Side-chain requirements for a minibinder against a Streptomyces ASCH domain

An exposed protein edge poses a chemical problem: its backbone groups and charged side chains are already well served by water, and a binder must compensate for the water it displaces. The target here was an ASCH domain-containing protein from Streptomyces, and the binder was a 94-residue minibinder. All structures and outcomes came from computation, and no affinity was measured.

Target sequence: MTTLKRALLLSVHPQYAEAILLGTKTVEIRRQRVAVEPGIPLILYGTSPTKALLGAARIATVEVGHPDAIWELHHEHVGVDRVVFDRYVQAAPEVTALGIEEPITFAEPIPLARIRRALEFRPPQSYQYVSDSFVRDLVLRYPVAKELTKLMTESR

Starting binder sequence: NEIEITNLKISVVITKEKVTVFLSMLLGDDPPQFQFTERFSEKMSRKETIIKVFSDLFKEVAPVIRLEVKDEKLAQRLIDQVGEALGKVLKSLL

Here is the predicted structure of the unmutated complex.
């Protein structure tokens, strides 16, 4: 396995981030191909109005396929109904299904206003790849993110 | 299906403690973004640390381009384009 020195940070609507962190949504759908491997950390940035880092999880699986096939396999886990799903995928010929495990809810959100300068953090429009050093800086500065270190190990 | 890089932006923030490189681009419809950082320490010179973060970033951008671009020759040209841009910015810091 090639060692990749990155984690995935997602911008997600607060209601879907909450579902992920509660464990009721275990599949996240993206229209883009996302170049990640199973086992890497996933960090959740809740978009407006929340504008905060809310928690983290581990990427369990990465699957690319036609939206109909992905829906057939994962509809109970995507956290949206078919109407919302169809509107999001907009007839794309393929989508990425990110299987999510080991959710960690931060004891309190880390607001964008607090981390913007301290970590040079710029929230992505959709997602971004961040270095291991960024994740370590986050944990070092914000104790509420301390459990994120559990996701940075390969013992699962 | 024609895939190209548009809106390639690279920015760097250097503080007493660390160097952070931001890279964003639009790869076809895919908007990949990257934020890579390295802390300055006694283990490496400041120049070596800056070189490392640029090197690590480039190594992670290449697989993203290869995932989206099926034509291997085109993928390599786009990877070379990003590498050239990163190299120019790196030279300006050294």
């Amino acid at each position: 396995m090639t060692t990749l020195k990155r984690a995935l940070l997602l911008s997600v609507h607060p209601q879907y981030a909450e579902a992920i962190l509660l464990g009721t949504k275990t599949v996240e759908i993206r229209r883009q191909r996302v170049a990640v491997e199973p086992g890497i950390p996933l960090i959740l940035y809740g978009t407006s109005p929340t504008k905060a880092l809310l928690g983290a999880a581990r990427i369990a699986t990465v699957e690319v396929g036609h939206p109909d096939a992905i829906w057939e396999l994962h509809h109970e886990h995507v956290g949206v109904d078919r109407v919302v799903f169809d509107r999001y995928v907009q007839a794309a010929p393929e989508v990425t299904a990110l299987g999510i495990e080991e959710p960690i809810t931060f004891a309190e959100p880390i607001p964008l206003a607090r981390i913007r300068r301290a970590l040079e953090f710029r929230p992505p429009q959709s997602y971004q790849y961040v270095s291991d050093s960024f994740v370590r800086d986050l944990v070092l500065r914000y104790p509420v993110a301390k459990e994120l270190t559990k996701l940075m190990t390969e013992s699962r | 299906n024609e895939i190209e890089i548009t809106n390639l932006k690279i920015s760097v923030v250097i503080t007493k403690e660390k160097v952070t490189v931001f890279l964003s681009m639009l790869l076809g419809d895919d908007p990949p973004q990257f934020q890579f950082t390295e802390r300055f320490s006694e283990k490496m010179s400041r120049k070596e640390t800056i070189i490392k973060v640029f090197s690590d970033l480039f190594k992670e951008v290449a697989p993203v381009i290869r995932l989206e671009v099926k034509d291997e020759k085109l993928a390599q040209r786009l990877i070379d384009q990003v590498g050239e841009a990163l190299g120019k910015v790196l030279k300006s810091l050294l």

In the starting model, the binder's third strand paired with the target strand bearing Tyr129 and Ser131. Its first two strands faced the target segment from Ala118 to Arg122, and its first helix lay against target Arg6, Arg33 and Ala35. Each variant was made from, and compared with, the best design so far, termed the baseline. Mutations always refer to the binder.

Gln33Phe diminished predicted binding. In the third strand, the glutamine had rested against target Pro124 and Gln128 and hydrogen-bonded to the Gln125 backbone. Phenylalanine kept the strand pairing and lay against target Arg122 and Gln128, but this packing apparently did not compensate for the lost contacts.

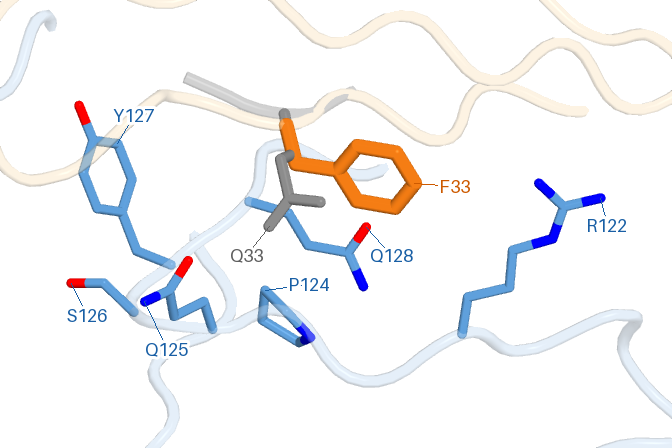
Gln33Phe near target Arg122, Pro124, Gln125 and Gln128, with the old side chain gray, the new one orange and target residues blue. In every panel, a dashed line is a polar contact in that particular model; some don't hold up in repeat predictions, and the text doesn't count them.

Predicted binding after Lys18Arg was far better than that of the baseline. This second-strand lysine had formed a hydrogen bond to the target Ala118 backbone and a salt bridge with Asp137. Arginine kept both and added a bridge to target Glu120, probably because its broad guanidinium group could serve two carboxylates. Binder Pro32 also gained contact with target Tyr127. The mutation was carried forward.

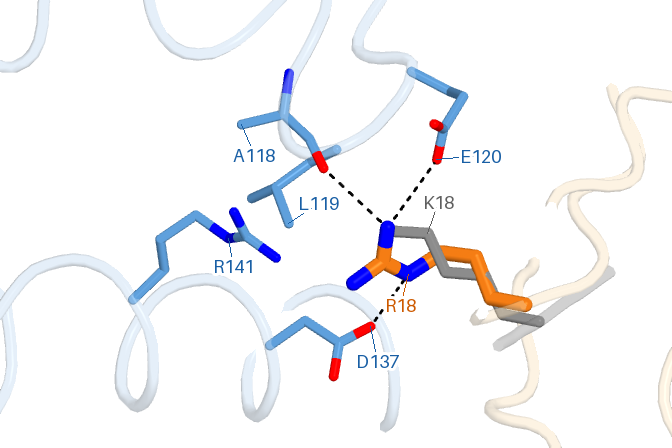
Lys18Arg with target Ala118, Glu120 and Asp137.

The Gln35Gly variant was a predicted hit comparable to the baseline and was not adopted. Glycine preserved the third strand's backbone bonds to target Tyr129 and Ser131. It gave up hydrogen bonds to the target Glu120 and Arg122 backbones and packing against Phe121 and Phe134, suggesting that the glutamine side chain contributed little net benefit.

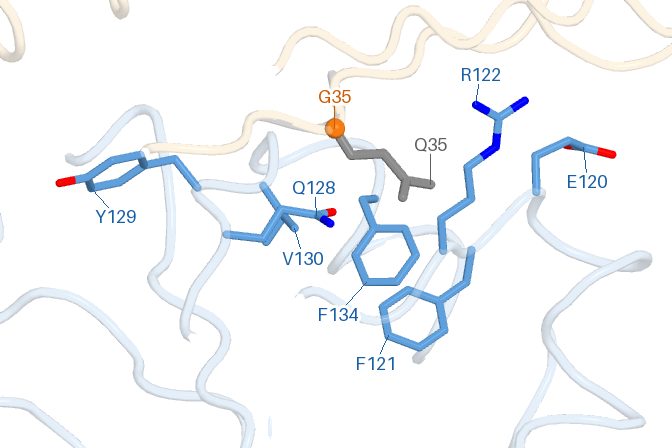
Gln35Gly with target Glu120, Arg122, Tyr129 and Phe134.

Introducing Phe22Arg decreased the predicted affinity. The second-strand ring had lain against target Glu120 and Arg122. Arginine hydrogen-bonded to the Glu120 backbone but placed a positive charge beside Arg122, and repulsion plausibly outweighed the new bond.

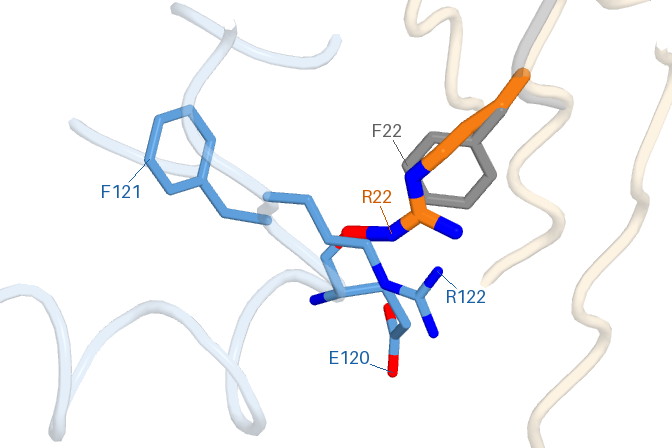
Phe22Arg with target Glu120 and Arg122.

Pro32Tyr together with Leu67Asp reduced modelled binding. In the third strand, tyrosine only grazed the target, whereas proline had rested on target Tyr127. In the first helix, aspartate retained leucine's contact with target Ala35 but lost that with Arg33. Both sites lost packing, so neither could be blamed alone.

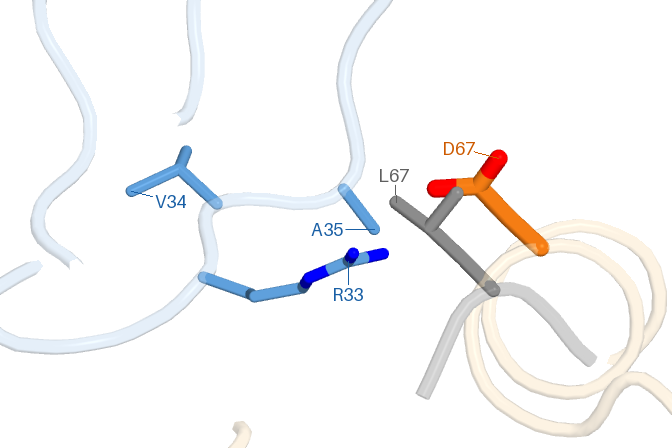
Leu67Asp with target Arg33 and Ala35.

After Val13Thr, computed binding was worse than that of the baseline. Both first-strand side chains touched target Glu120, but binder Phe22 lost its contact with that residue, while binder Asp30 gained a salt bridge with target Arg31. Replacing a methyl group with a hydroxyl may have disturbed the nonpolar patch facing Glu120.

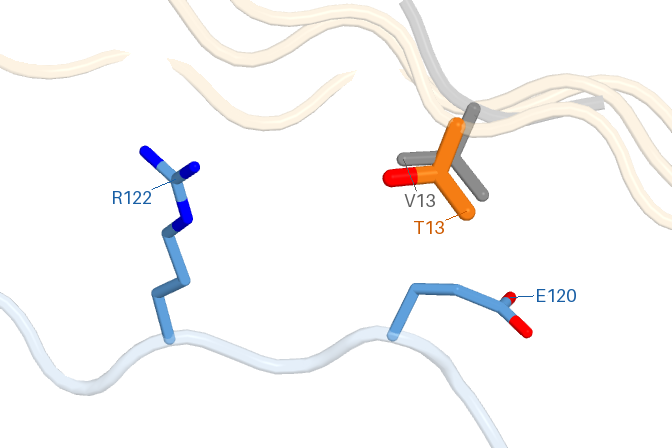
Val13Thr with target Glu120 and Arg122.

The Gln35Glu variant was a far weaker predicted hit than the baseline. Strand pairing survived, but the hydrogen bond to the target Glu120 backbone and the packing on Phe134 disappeared. Because glycine had been tolerated, lost contacts alone were an unlikely cause. More probably, a carboxylate was costly to bury among backbone carbonyls and aromatic rings.

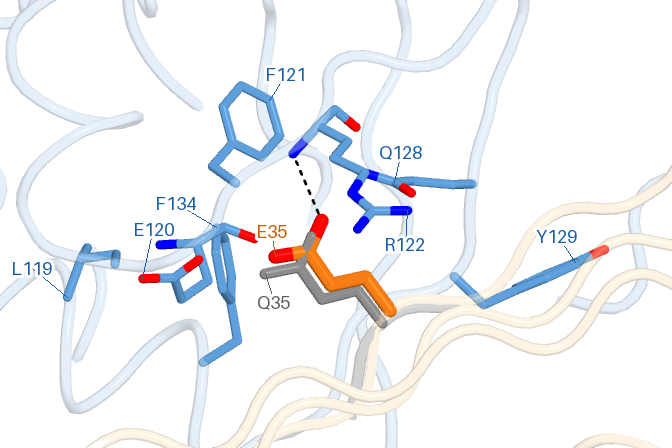
Gln35Glu with target Glu120, Phe121, Arg122 and Phe134.

Introducing Ser11Arg and Glu38Ala lowered the expected affinity. In the first strand, a hydrogen bond to target Arg122 gave way to two neighboring positive charges. In the third, alanine could not maintain glutamate's hydrogen bond to target Ser133. Either change could have accounted for the decline.

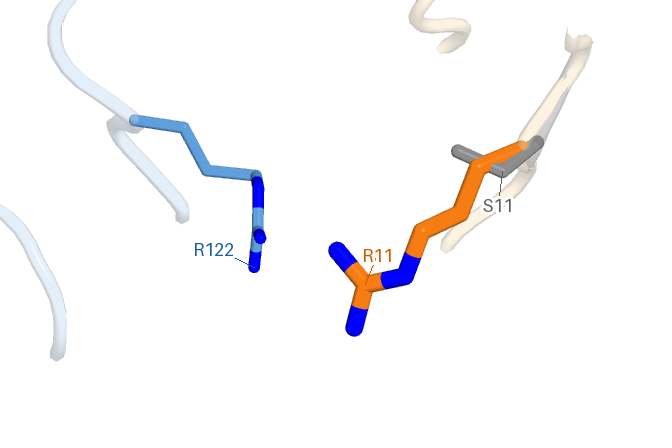
Ser11Arg with target Arg122.

Asp30Asn enhanced predicted binding. This third-strand residue kept its contact with target Gln32 and its hydrogen bond to Tyr127, and gained a hydrogen bond to the Arg33 backbone. An amide can donate hydrogen bonds where a carboxylate cannot, which may explain the gain. Asn30 joined Arg18 in the baseline.

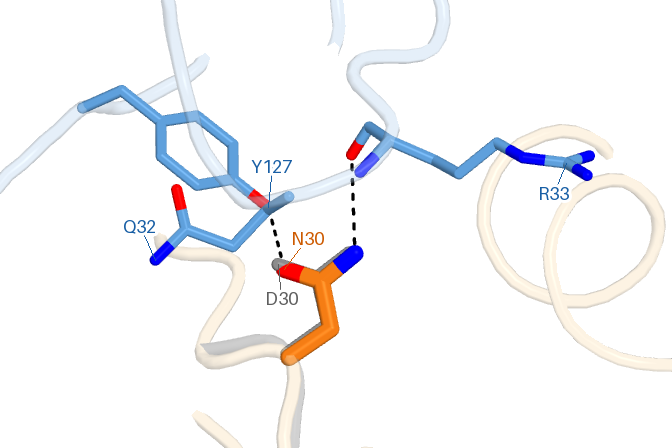
Asp30Asn with target Gln32, Arg33 and Tyr127.

Modelled binding after the reversion Arg18Lys was worse than that of the baseline. Lysine still reached target Ala118 and Asp137, but lost the Glu120 salt bridge and sat near the positively charged Arg141. This supported the inference that bridging both acids mattered.

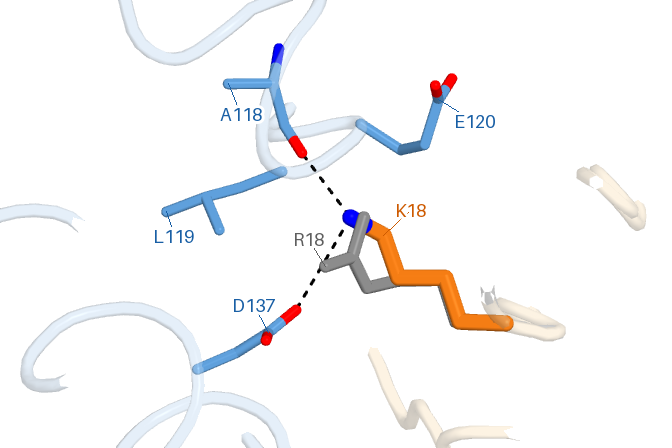
Arg18Lys with target Ala118, Glu120 and Asp137.

The variant with Ser11Tyr and Glu68Leu was a weaker predicted hit. Tyrosine lost serine's hydrogen bond and scarcely reached target Arg122. In the first helix, leucine packed against target Arg33 and Ala35, where glutamate had made little contact, but neighboring binder Leu67 lost its contacts with Arg33 and Val34. The two effects could not be separated.

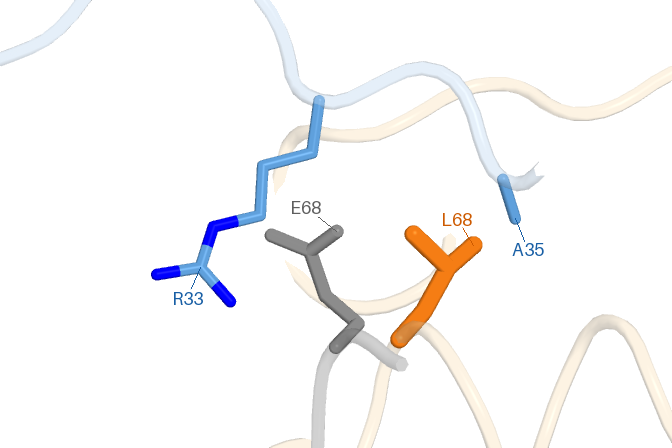
Glu68Leu with target Arg33 and Ala35.

Introducing Arg18Ile and Phe22Leu sharply decreased the predicted affinity. The complex could not be modelled reliably, so the new contacts were unknown. The pair removed both the charge that had bridged target Glu120 and Asp137 and the ring that had covered Glu120 and Arg122.

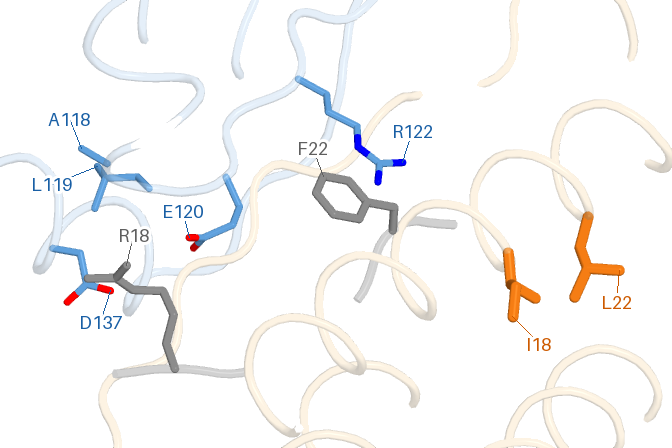
Arg18Ile and Phe22Leu, laid onto the earlier design's pose, with target Glu120, Arg122 and Asp137.

Phe22Ile with Pro31Glu greatly diminished computed binding. Isoleucine touched target Arg122 but no longer Glu120, and the third-strand glutamate lost proline's packing on target Gln32. Binder Pro32, Gln33 and Phe36 also lost contacts, suggesting a wider loosening that could not be assigned to one mutation.

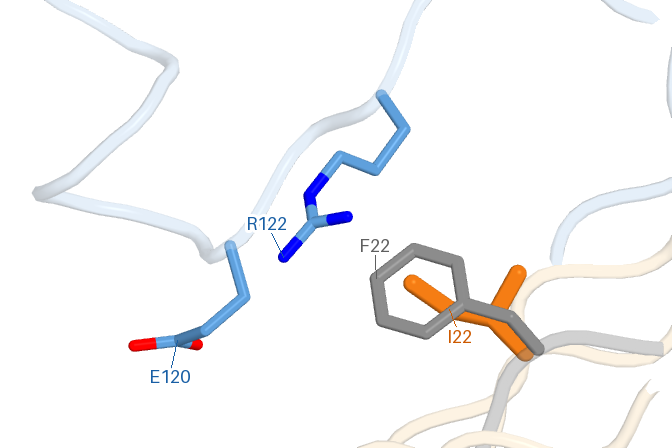
Phe22Ile with target Glu120 and Arg122.

Predicted binding after Arg18Tyr fell below that of the baseline. Tyrosine packed against target Leu119 and Glu120 and hydrogen-bonded to the Glu120 backbone, but both of arginine's salt bridges were gone. Aromatic packing seemed a poor substitute for charge pairing here.

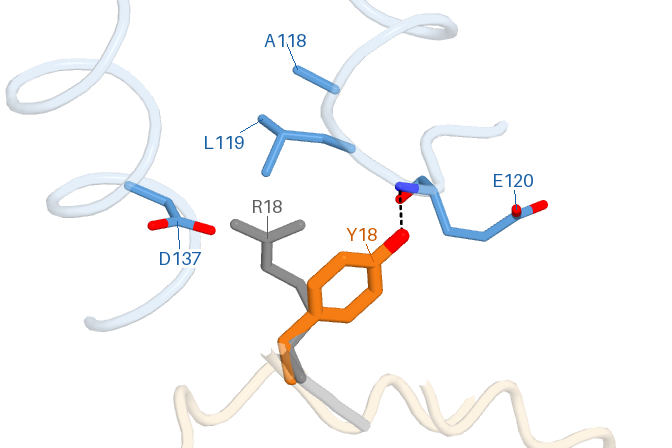
Arg18Tyr with target Leu119, Glu120 and Asp137.

The Ser11Glu variant was a predicted hit comparable to the baseline, which was therefore retained. A salt bridge replaced the hydrogen bond to target Arg122, while binder Val13 lost contact with target Glu120 and binder Leu67 with target Val34. These changes may have offset one another.

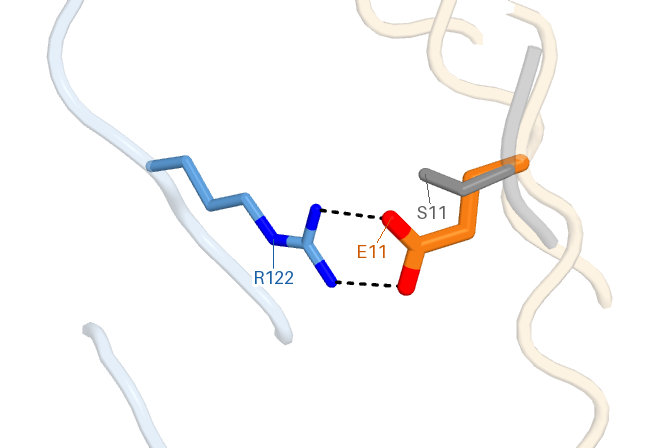
Ser11Glu with target Arg122.

Introducing Ser11Glu together with Pro63Lys increased the predicted affinity. Glu11 again paired with target Arg122. Lys63 replaced a first-helix proline that had hardly touched the target, and lay near the like charge of target Arg6. Since Ser11Glu alone had been neutral, the gain pointed to Pro63Lys, at least in this combination, although its own contacts did not explain it. Removing proline may have relaxed the helix, where Glu60 and Leu67 gained contacts with target Lys5 and Val36, respectively. Both mutations were carried forward.

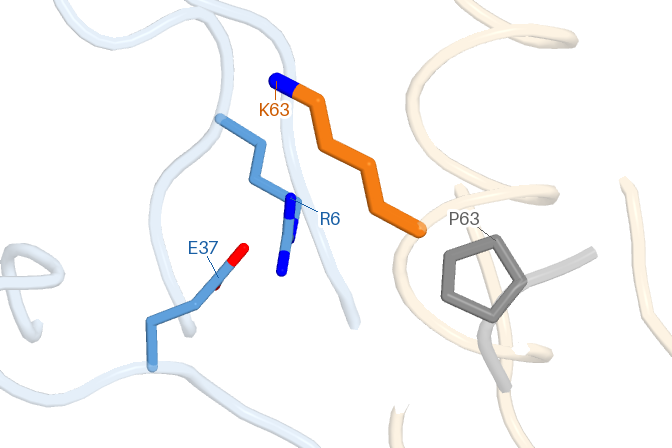
Pro63Lys with target Arg6 and Glu37.

Pro31Glu, Pro32Val and Ile50Lys together enhanced modelled binding. Valine packed against target Tyr129, which proline had only brushed, and binder Gln35 gained a hydrogen bond to the target Leu119 backbone. Position 31 remained marginal to the interface, and position 50, in the first helix, had no persistent target contact before or after. Valine's preference for strands offered a plausible explanation, but no mutation was isolated. All three were kept.

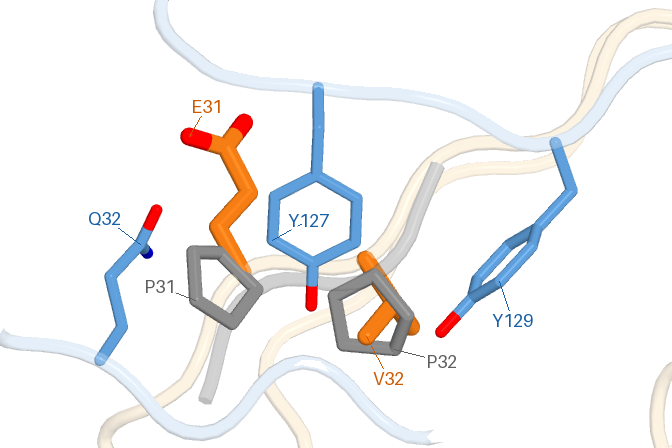
Pro32Val and Pro31Glu with target Gln32, Tyr127 and Tyr129.

This variant was the best overall, with a confidently modelled interface and far better predicted binding than the starting design. It carried Ser11Glu, Lys18Arg, Asp30Asn, Pro31Glu, Pro32Val, Ile50Lys and Pro63Lys.

Final binder sequence: NEIEITNLKIEVVITKERVTVFLSMLLGDNEVQFQFTERFSEKMSRKETKIKVFSDLFKEVAKVIRLEVKDEKLAQRLIDQVGEALGKVLKSLL

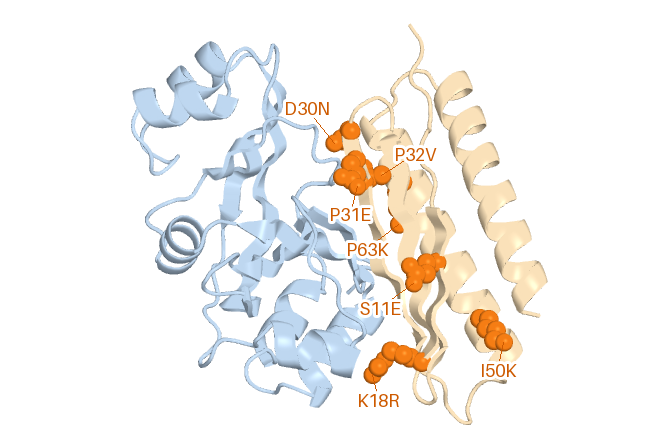
The final complex, with the target pale blue, the binder pale orange and side chains that differ from the start shown as orange spheres.

Overall, the predictions favored a binder strand, spanning positions 33 to 37, paired with target Tyr129 and Ser131 and supported by specific side chains. The clearest preference was for arginine at binder position 18, bridging target Glu120 and Asp137. Also favored were asparagine at 30 for hydrogen bonding near target Arg33 and Tyr127, glutamine over phenylalanine at 33, and valine at 13 and phenylalanine at 22 beside the target's Glu120 to Arg122 segment. Binder position 11 accepted serine or glutamate opposite target Arg122. Valine at 32 and lysine at 63, both replacing prolines, were supported only in combinations, as was retaining leucine at 67. The predictions argued against positive charge beside target Arg122, against lysine or uncharged residues at binder position 18, and especially against a carboxylate at 35, where glutamine and even glycine were tolerated.